# A nanobody on a glutaredoxin domain

The surface this nanobody covers is a stretch of strand, bordered by loops and parts of helices, on a glutaredoxin domain-containing protein from Chloroflexota. It offers exposed backbone, hydrophobic side chains and charges of both signs. The structures and outcomes described here all come from computation, and none has been checked by experiment.

Target sequence: MHDPNLYNRQPSKIVVYSVNWCPDCRRAKFFLLRRKITYLEVDIDNDPTAADFVRKLNRGDRTVPMMVFPDGSLLIEPSNDDLVRKFSSS

Starting nanobody: QVQLVQSGGGLVQAGGSLRLSCAASVRIESLHLMGWYRQAPGKQRELVADITSIGVPFYADSGKGRFTISRDNAKNTVYLQMNRLKPEDTAVYYCHAQQGRSIVNEAWGQGTQVTVSS

Predicted starting complex, target first:
């Protein structure tokens, strides 16, 4: 139940905090799937601890999608251009 | 368009301290996240530290315990205090900001060289 990657700013894999009804979340996940990038998905509607984690990082808001990367970096509501830059940067 | 202007940096002996500054062209309360990345020659750019609009800091392992990120909303400025510097900290340091929900979501500062001599 408690994956050590959850609620963690330096997980061992990419973690995507999302909700099922969110079109931006679907777009971001599709971006990752098309590029065969593995990630851990967390539905914050079904995980109150994850919702609190997102709120603490988003001005108290449940703003999704929020992506946490193994290098500690954080993307909040990334566009596809933001995702391209993230995965292209060296 | 958010512009970030960096100051600070330079040459310092190992064990020394530097403070980097990053001034934004907008109120930093309106930015989701501000922080610092660094890039050493031949290496990929890596996160050093960031801080949310509500003041929650995060430190990558490389600087944890030695670096402190802070913000001054009145001056629209974020600071990185770097103590006990090591030669391994030598890099170009870049200020970064994320605005969220914007067509141009992120901005980068111009970069400043930090050189730590042994």
């Amino acid at each position: 139940m408690h994956d050590p990657n959850l609620y963690n700013r330096q997980p061992s894999k990419i973690v995507v905090y999302s909700v099922n009804w969110c079109p931006d979340c679907r777009r971001a996940k599709f971006f990752l799937l098309r590029r065969k990038i593995t990630y851990l998905e967390v539905d914050i509607d079904n995980d109150p601890t994850a919702a609190d984690f997102v709120r603490k990082l988003n001005r108290g808001d449940r703003t999704v999608p929020m992506m946490v990367f193994p290098d500690g970096s954080l993307l909040i509501e990334p566009s596809n251009d933001d995702l391209v830059r993230k995965f292209s940067s060296s | 368009q958010v512009q970030l202007v960096q100051s600070g940096g330079g040459l310092v002996q190992a064990g020394g301290s530097l403070r980097l500054s990053c001034a934004a062209s907008v109120r930093i309360e309106s930015l989701h996240l501000m922080g610092w990345y660094r890039q050493a020659p031949g290496k990929q750019r890596e996160l050093v530290a960031d801080i949310t609009s509500i003041g929650v800091p995060f430190y990558a392992d490389s600087g944890k315990g030695r670096f402190t990120i802070s913000r001054d909303n009145a001056k629209n400025t974020v600071y990185l205090q770097m103590n006990r510097l090591k030669p391994e900290d030598t890099a170009v340091y870049y200020c970064h900001a994320q605005q969220g929900r914007s067509i141009v979501n992120e901005a980068w500062g111009q970069g400043t060289q930090v050189t730590v001599s042994s």

Numbering runs sequentially along each chain and follows no antibody scheme. At the start, the nanobody's CDR1 and CDR2 meet the target around K56 to R59, with CDR2 also reaching R9 and Q10. CDR3 lies along the target's strand at L74 to I76 and extends to E77, D82 and R85. Each mutant is made from the baseline, the best design so far, and compared with it. Substitutions always refer to the nanobody.

## The CDR loops and the target's loops

What does D50->K, a charge reversal in CDR2, do?

Result: The mutant ranks lower, and the baseline stays. D50 forms a salt bridge with the target's R9, whereas the lysine mutant has no reliable pose. Putting a positive charge beside that arginine probably turns attraction into repulsion.

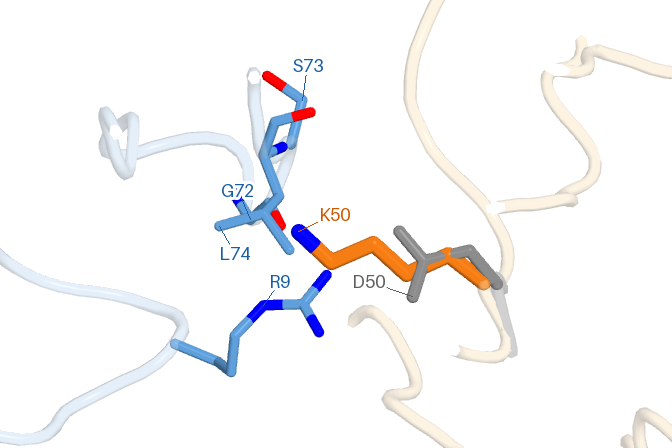
D50->K overlaid on the earlier pose near target R9 and L74, with the old side chain gray, the new one orange and target residues blue. Each close-up shows one of several predicted models, with close polar atoms joined by dashes; the text counts only contacts that most of the models share.

How does T52->R in CDR2 fare together with R101->S in CDR3?

Result: The pair is expected to hurt and is dropped. In the baseline, T52 rests on the target's L57 and R101 makes a salt bridge with its E77. The mutant cannot be placed with confidence, and either the added bulk or the lost charge pair could be responsible.

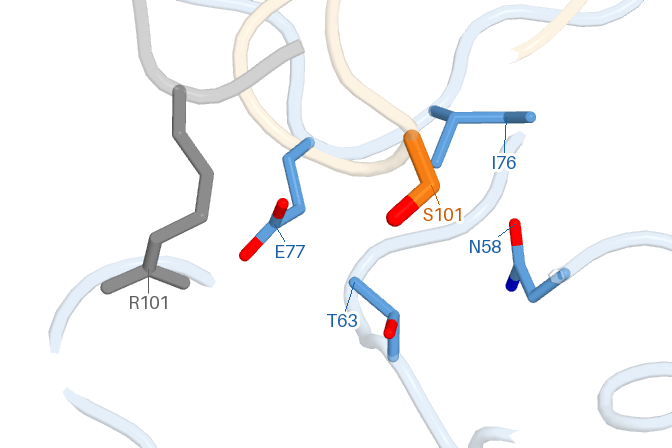
R101->S overlaid on the earlier pose, with target I76 and E77.

What happens with H32->L in CDR1 plus F58->Y in CDR2?

Result: This mutant ranks higher and becomes the baseline. Leucine lies against the target's I76, as histidine did, and may suit that hydrophobic neighbor better. Tyrosine keeps the ring's contacts with target R9 and G72 but not Q10. Since the substitutions arrive together, neither can take the credit alone.

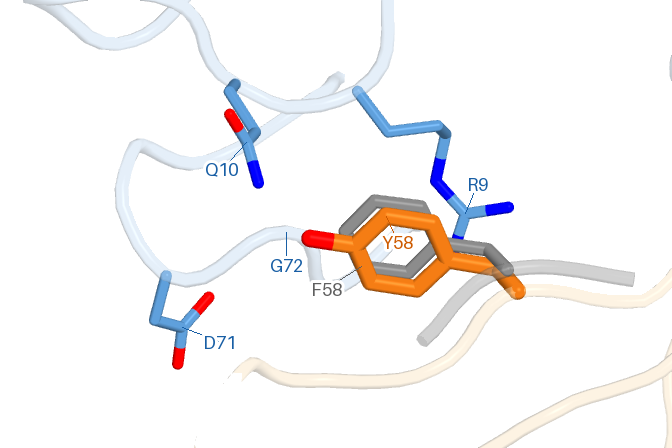
F58->Y with target R9, Q10 and G72.

## CDR3 along the strand

How does the design respond to Q98->Y in CDR3?

Result: It ranks far lower, so glutamine stays. Q98 hydrogen-bonds to the backbone of target L74 and I76 and leans on L75. The mutant has no dependable pose, which suggests that the glutamine's bonds matter in this baseline's arrangement.

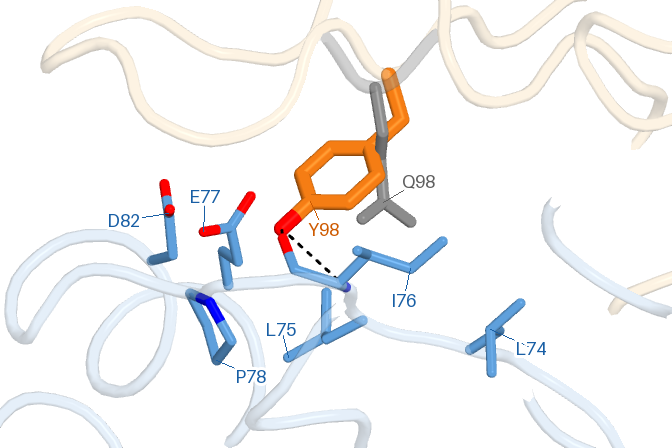
Q98->Y with target L74, L75 and I76.

What about R101->K, which keeps this CDR3 position positive?

Result: The substitution is predicted to be harmless, but offers no gain and is not kept. Arginine pairs with the target's D61 in this baseline, while lysine pairs with its D24 and E77. With several acidic partners within reach, one positive side chain can apparently stand in for another.

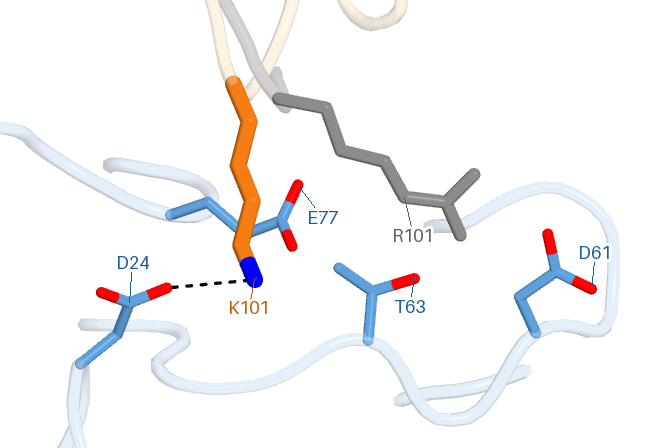
R101->K with target D24, D61 and E77.

What follows from T52->P in CDR2 combined with E106->S in CDR3?

Result: The combination is predicted to be very harmful and is discarded. T52 ordinarily touches target L57, and E106 forms a salt bridge with target R85 while sitting close to the like-charged D82. No trustworthy pose emerges for the mutant. Proline may distort CDR2 and serine gives up a charge pair, but their effects cannot be separated.

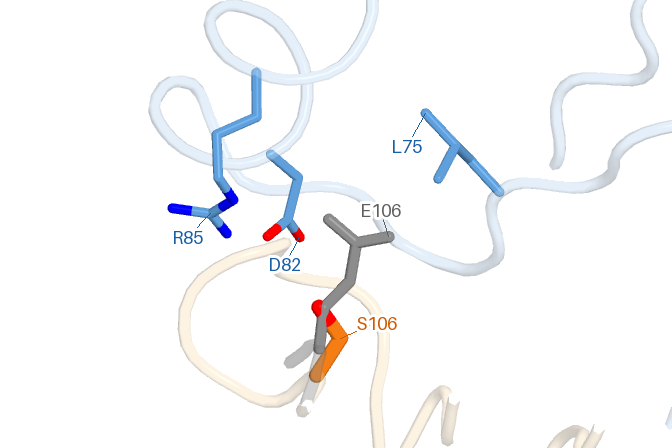
E106->S overlaid on the earlier pose, with target L75, D82 and R85.

## The CDR2 side of the interface

How does Y58->M, replacing a ring with a flexible chain, turn out?

Result: Methionine ranks lower, and tyrosine remains. Y58 lies against the target's R9 and G72, while the mutant's placement is uncertain. A flat ring probably gives the arginine a better surface to rest on.

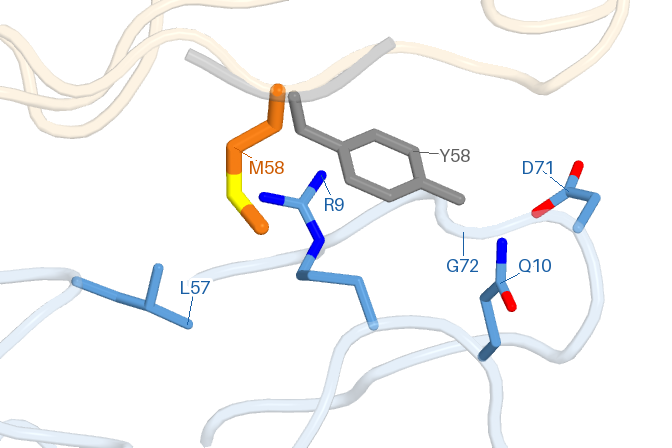
Y58->M overlaid on the earlier pose, with target R9, Q10 and G72.

What is the effect of T52->I and Y58->N, both in CDR2?

Result: Together they are expected to hurt badly, and neither is kept. The baseline uses these positions to touch target L57, R9 and G72, and the mutant finds no convincing pose. Isoleucine removes a hydroxyl and asparagine removes the ring, so this mutant alone cannot assign the blame.

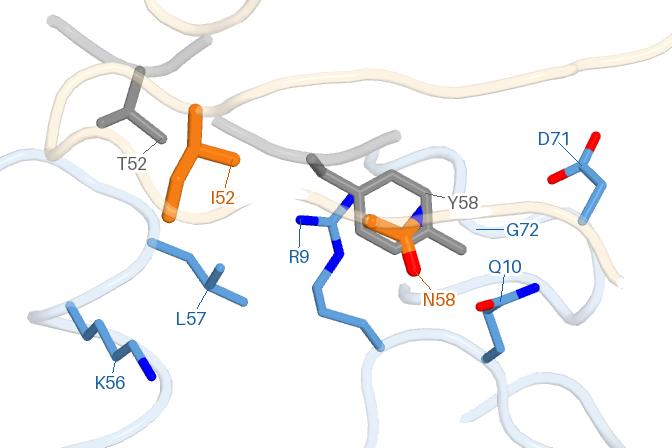
Y58->N and T52->I with target R9, L57 and G72.

What does T52->F do on its own?

Result: It ranks far lower and is set aside. Threonine sits against the target's L57, but with phenylalanine the complex has no reliable pose. Although a ring might seem a good partner for leucine, this spot may need something small and partly polar.

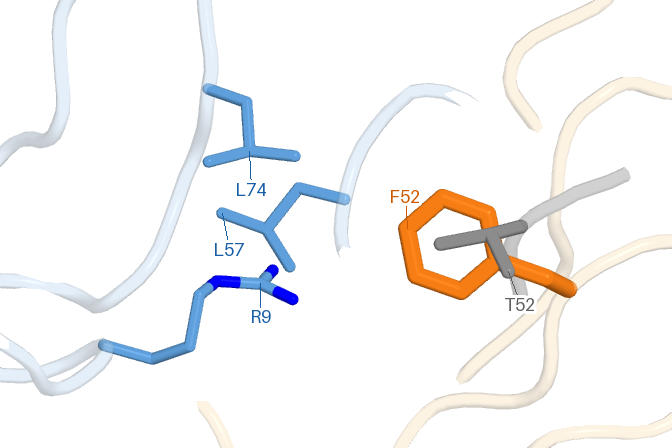
T52->F with target R9, L57 and L74.

How does I54->E, adding a negative charge to CDR2, fare?

Result: The substitution is expected to help and joins the baseline. Isoleucine presses against the target's R59, whereas glutamate only grazes it. An acid may suit the positive surroundings of target K56 and R59, though no salt bridge appears.

Contacts also shift elsewhere. The nanobody's L32 moves from target I76 to R59, and its E29 loses a backbone hydrogen bond to R59. Framework residues Y37 and L47 gain hydrogen bonds to the target backbone at G72 and D71, respectively. The benefit may come from this resettling.

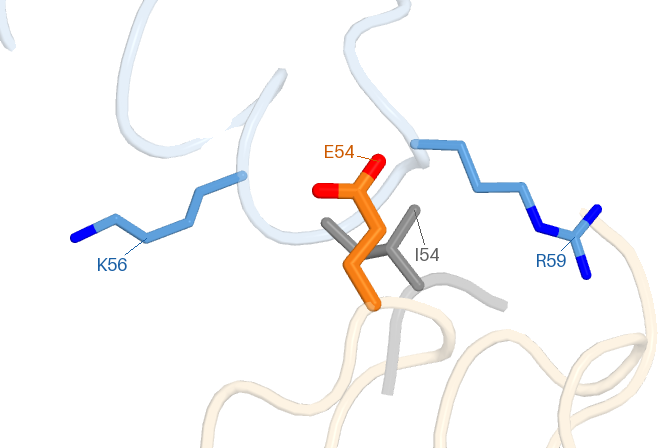
I54->E with target K56 and R59.

## CDR3 and the CDR2 contact at position 58

What happens when R101->L removes a charge from CDR3?

Result: The mutant ranks lower and is not adopted. Arginine rests on the target's I76 in this baseline, and leucine hardly reaches it. The shorter, neutral side chain presumably loses both packing and attraction to the nearby acidic residues.

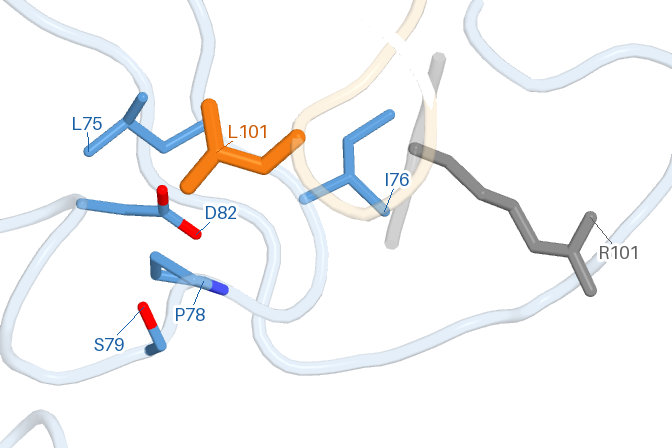
R101->L with target L75, I76 and D82, the old binder overlaid on the new pose.

How do Y58->F in CDR2 and Q98->R in CDR3 fare as a pair?

Result: They are predicted to be very harmful, leaving the baseline unchanged. Y58 now packs against target R9 and Q10 and hydrogen-bonds to Q10, while Q98 only brushes target L74 and I76. The mutant cannot be placed reliably. Phenylalanine lacks the bonding hydroxyl and arginine brings charge to a hydrophobic stretch, so either could contribute.

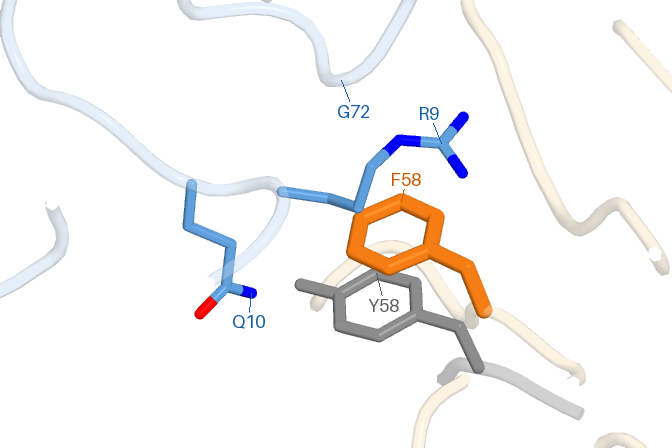
Y58->F with target R9, Q10 and G72.

What does Y58->R alone do?

Result: Arginine ranks far lower and is discarded. Tyrosine's fit against target R9 and Q10 gives way to an uncertain pose. Losing the ring and placing a positive charge next to R9 are both plausible causes.

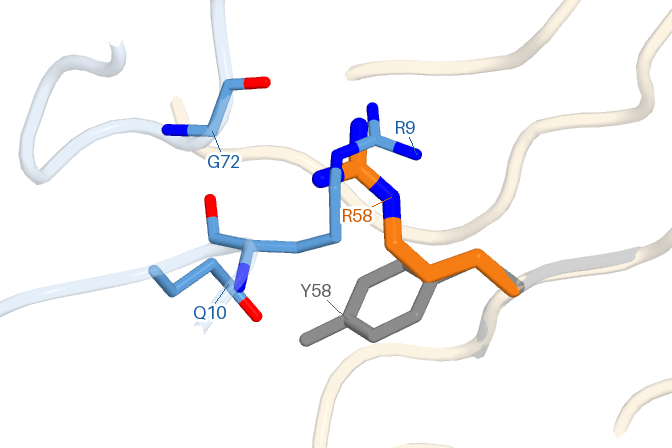
Y58->R overlaid on the earlier pose, with target R9, Q10 and G72.

What does Q98->Y do in the baseline that carries E54?

Result: Here it ranks higher and is carried forward. Where glutamine makes only glancing contact, tyrosine lies across target L74, L75 and I76 and hydrogen-bonds to the I76 backbone. The nanobody's Y37 loses its bond to target G72.

The same substitution ranks far lower before I54->E, the only sequence difference between the two baselines. A likely reading is that the resettled interface has already loosened glutamine's hold on the strand, leaving tyrosine little to disrupt and a surface to cover.

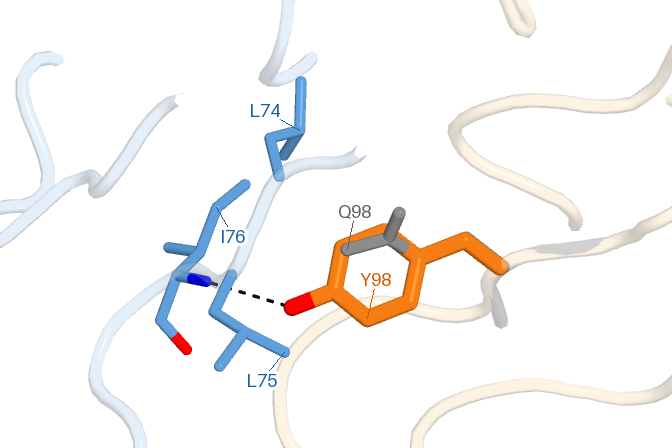
Q98->Y with target L74, L75 and I76.

## Around CDR2 and the tip of CDR3

How does V56->I, a slight enlargement in CDR2, turn out?

Result: The ranking is about the same, and valine stays. Neither side chain makes steady contact with the target, so the extra carbon probably has little to act on.

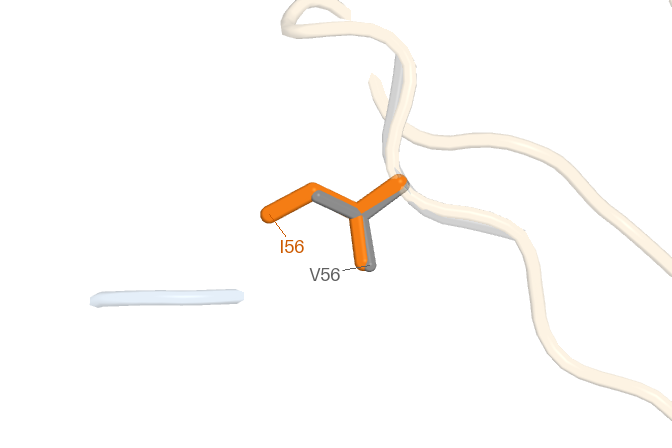
V56->I, with no target residue close enough to be drawn.

What is the effect of Y58->N without a second substitution?

Result: It is expected to hurt severely and is not kept. Asparagine still touches the target's R9 but loses tyrosine's packing and hydrogen bond with Q10. A polar group is apparently not enough without the ring's reach.

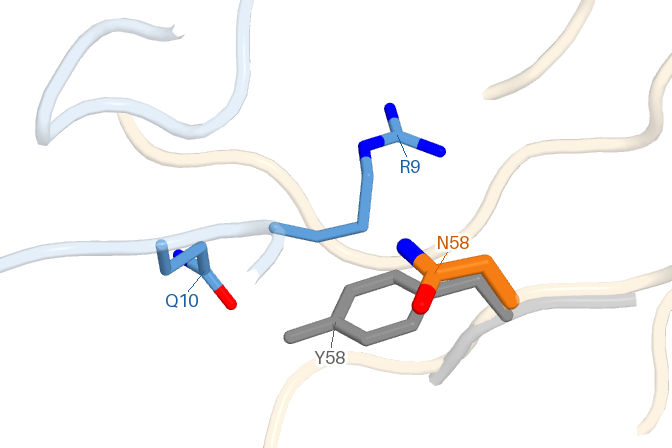
Y58->N with target R9 and Q10.

What happens when V56->I is paired with I103->P in CDR3?

Result: The pair is predicted to be harmless, with no advantage, so the baseline stands. I56 now touches the target's K56, and proline skims target D82 and R85 just as I103 does. The nanobody's S102 gains a hydrogen bond to D82, yet these additions seem to count for little.

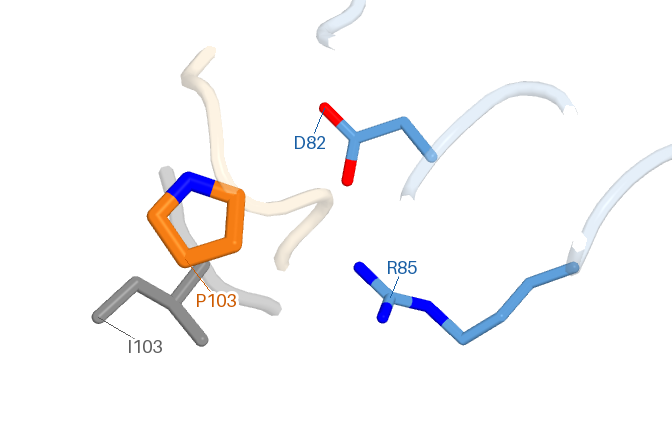
I103->P with target D82 and R85.

And how does I103->P fare by itself?

Result: It ranks about level with the baseline and is not retained. Contact with target D82 and R85 stays faint, while the nanobody's S102 bonds to D82 and its V104 meets target L75. Position 103 appears peripheral enough to accept proline.

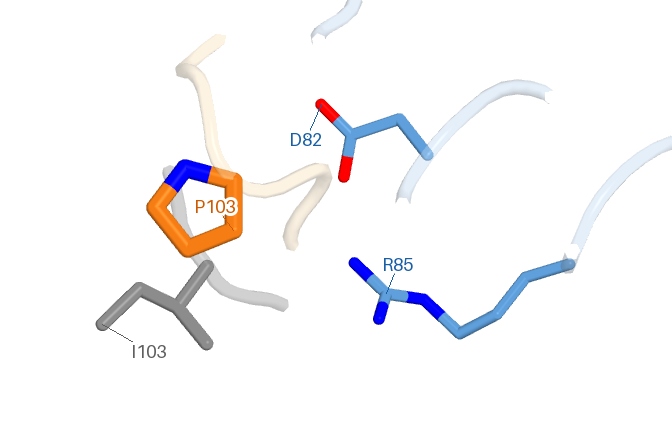
I103->P with target D82 and R85.

What does Y58->L, a branched hydrophobic replacement in CDR2, do?

Result: Leucine is predicted to be very harmful, and tyrosine stays. It keeps contact with target R9 but lets go of Q10. The nanobody's Y37 gains packing and a backbone hydrogen bond at target G72, which apparently cannot make up the loss.

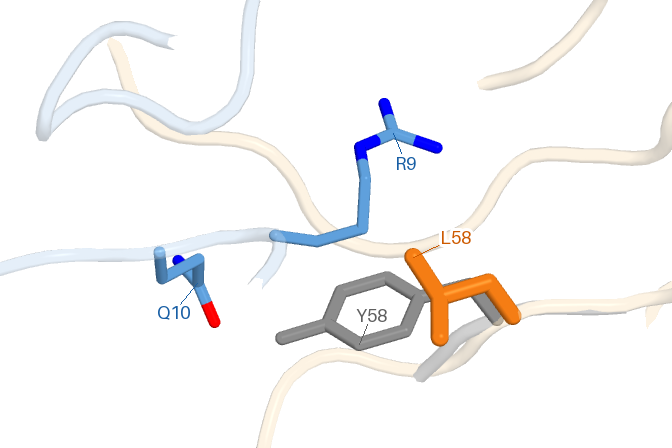
Y58->L with target R9 and Q10.

## What this surface asks of a binder

The best design carries H32->L, I54->E, F58->Y and Q98->Y. It ranks far higher than the starting nanobody, and its interface is predicted with moderate confidence.

Final nanobody: QVQLVQSGGGLVQAGGSLRLSCAASVRIESLLLMGWYRQAPGKQRELVADITSEGVPYYADSGKGRFTISRDNAKNTVYLQMNRLKPEDTAVYYCHAYQGRSIVNEAWGQGTQVTVSS

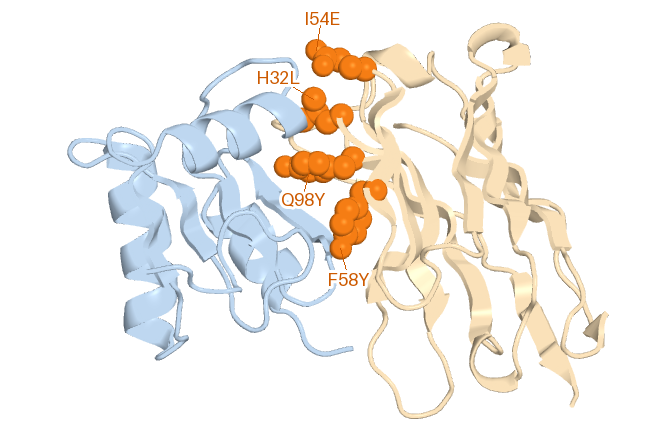
The whole final complex, with the target pale blue, the nanobody pale orange and the side chains that differ from the start as orange spheres.

At the target's R9 and Q10, the predictions favor an acid at nanobody position 50 and tyrosine at 58, which offers both a flat face and a hydrogen bond. Near target R59, they favor glutamate over isoleucine at 54, with L32 packing alongside and E29, S30 and S53 supplying hydrogen bonds. Along the target's L74 to I76, they favor tyrosine at 98, but only with E54 in place. L33 also covers that strand, and framework Y37 and L47 meet target D71 to S73, though none of these is varied.

Position 101 does best with a long, positive side chain near the target's acidic residues, notably E77, while 56 and 103 tolerate the substitutions tried. The predictions argue against lysine at 50, leucine at 101 and nonaromatic residues at 58. They also favor keeping threonine at 52, where every mutant ranks lower, although only phenylalanine is tried alone.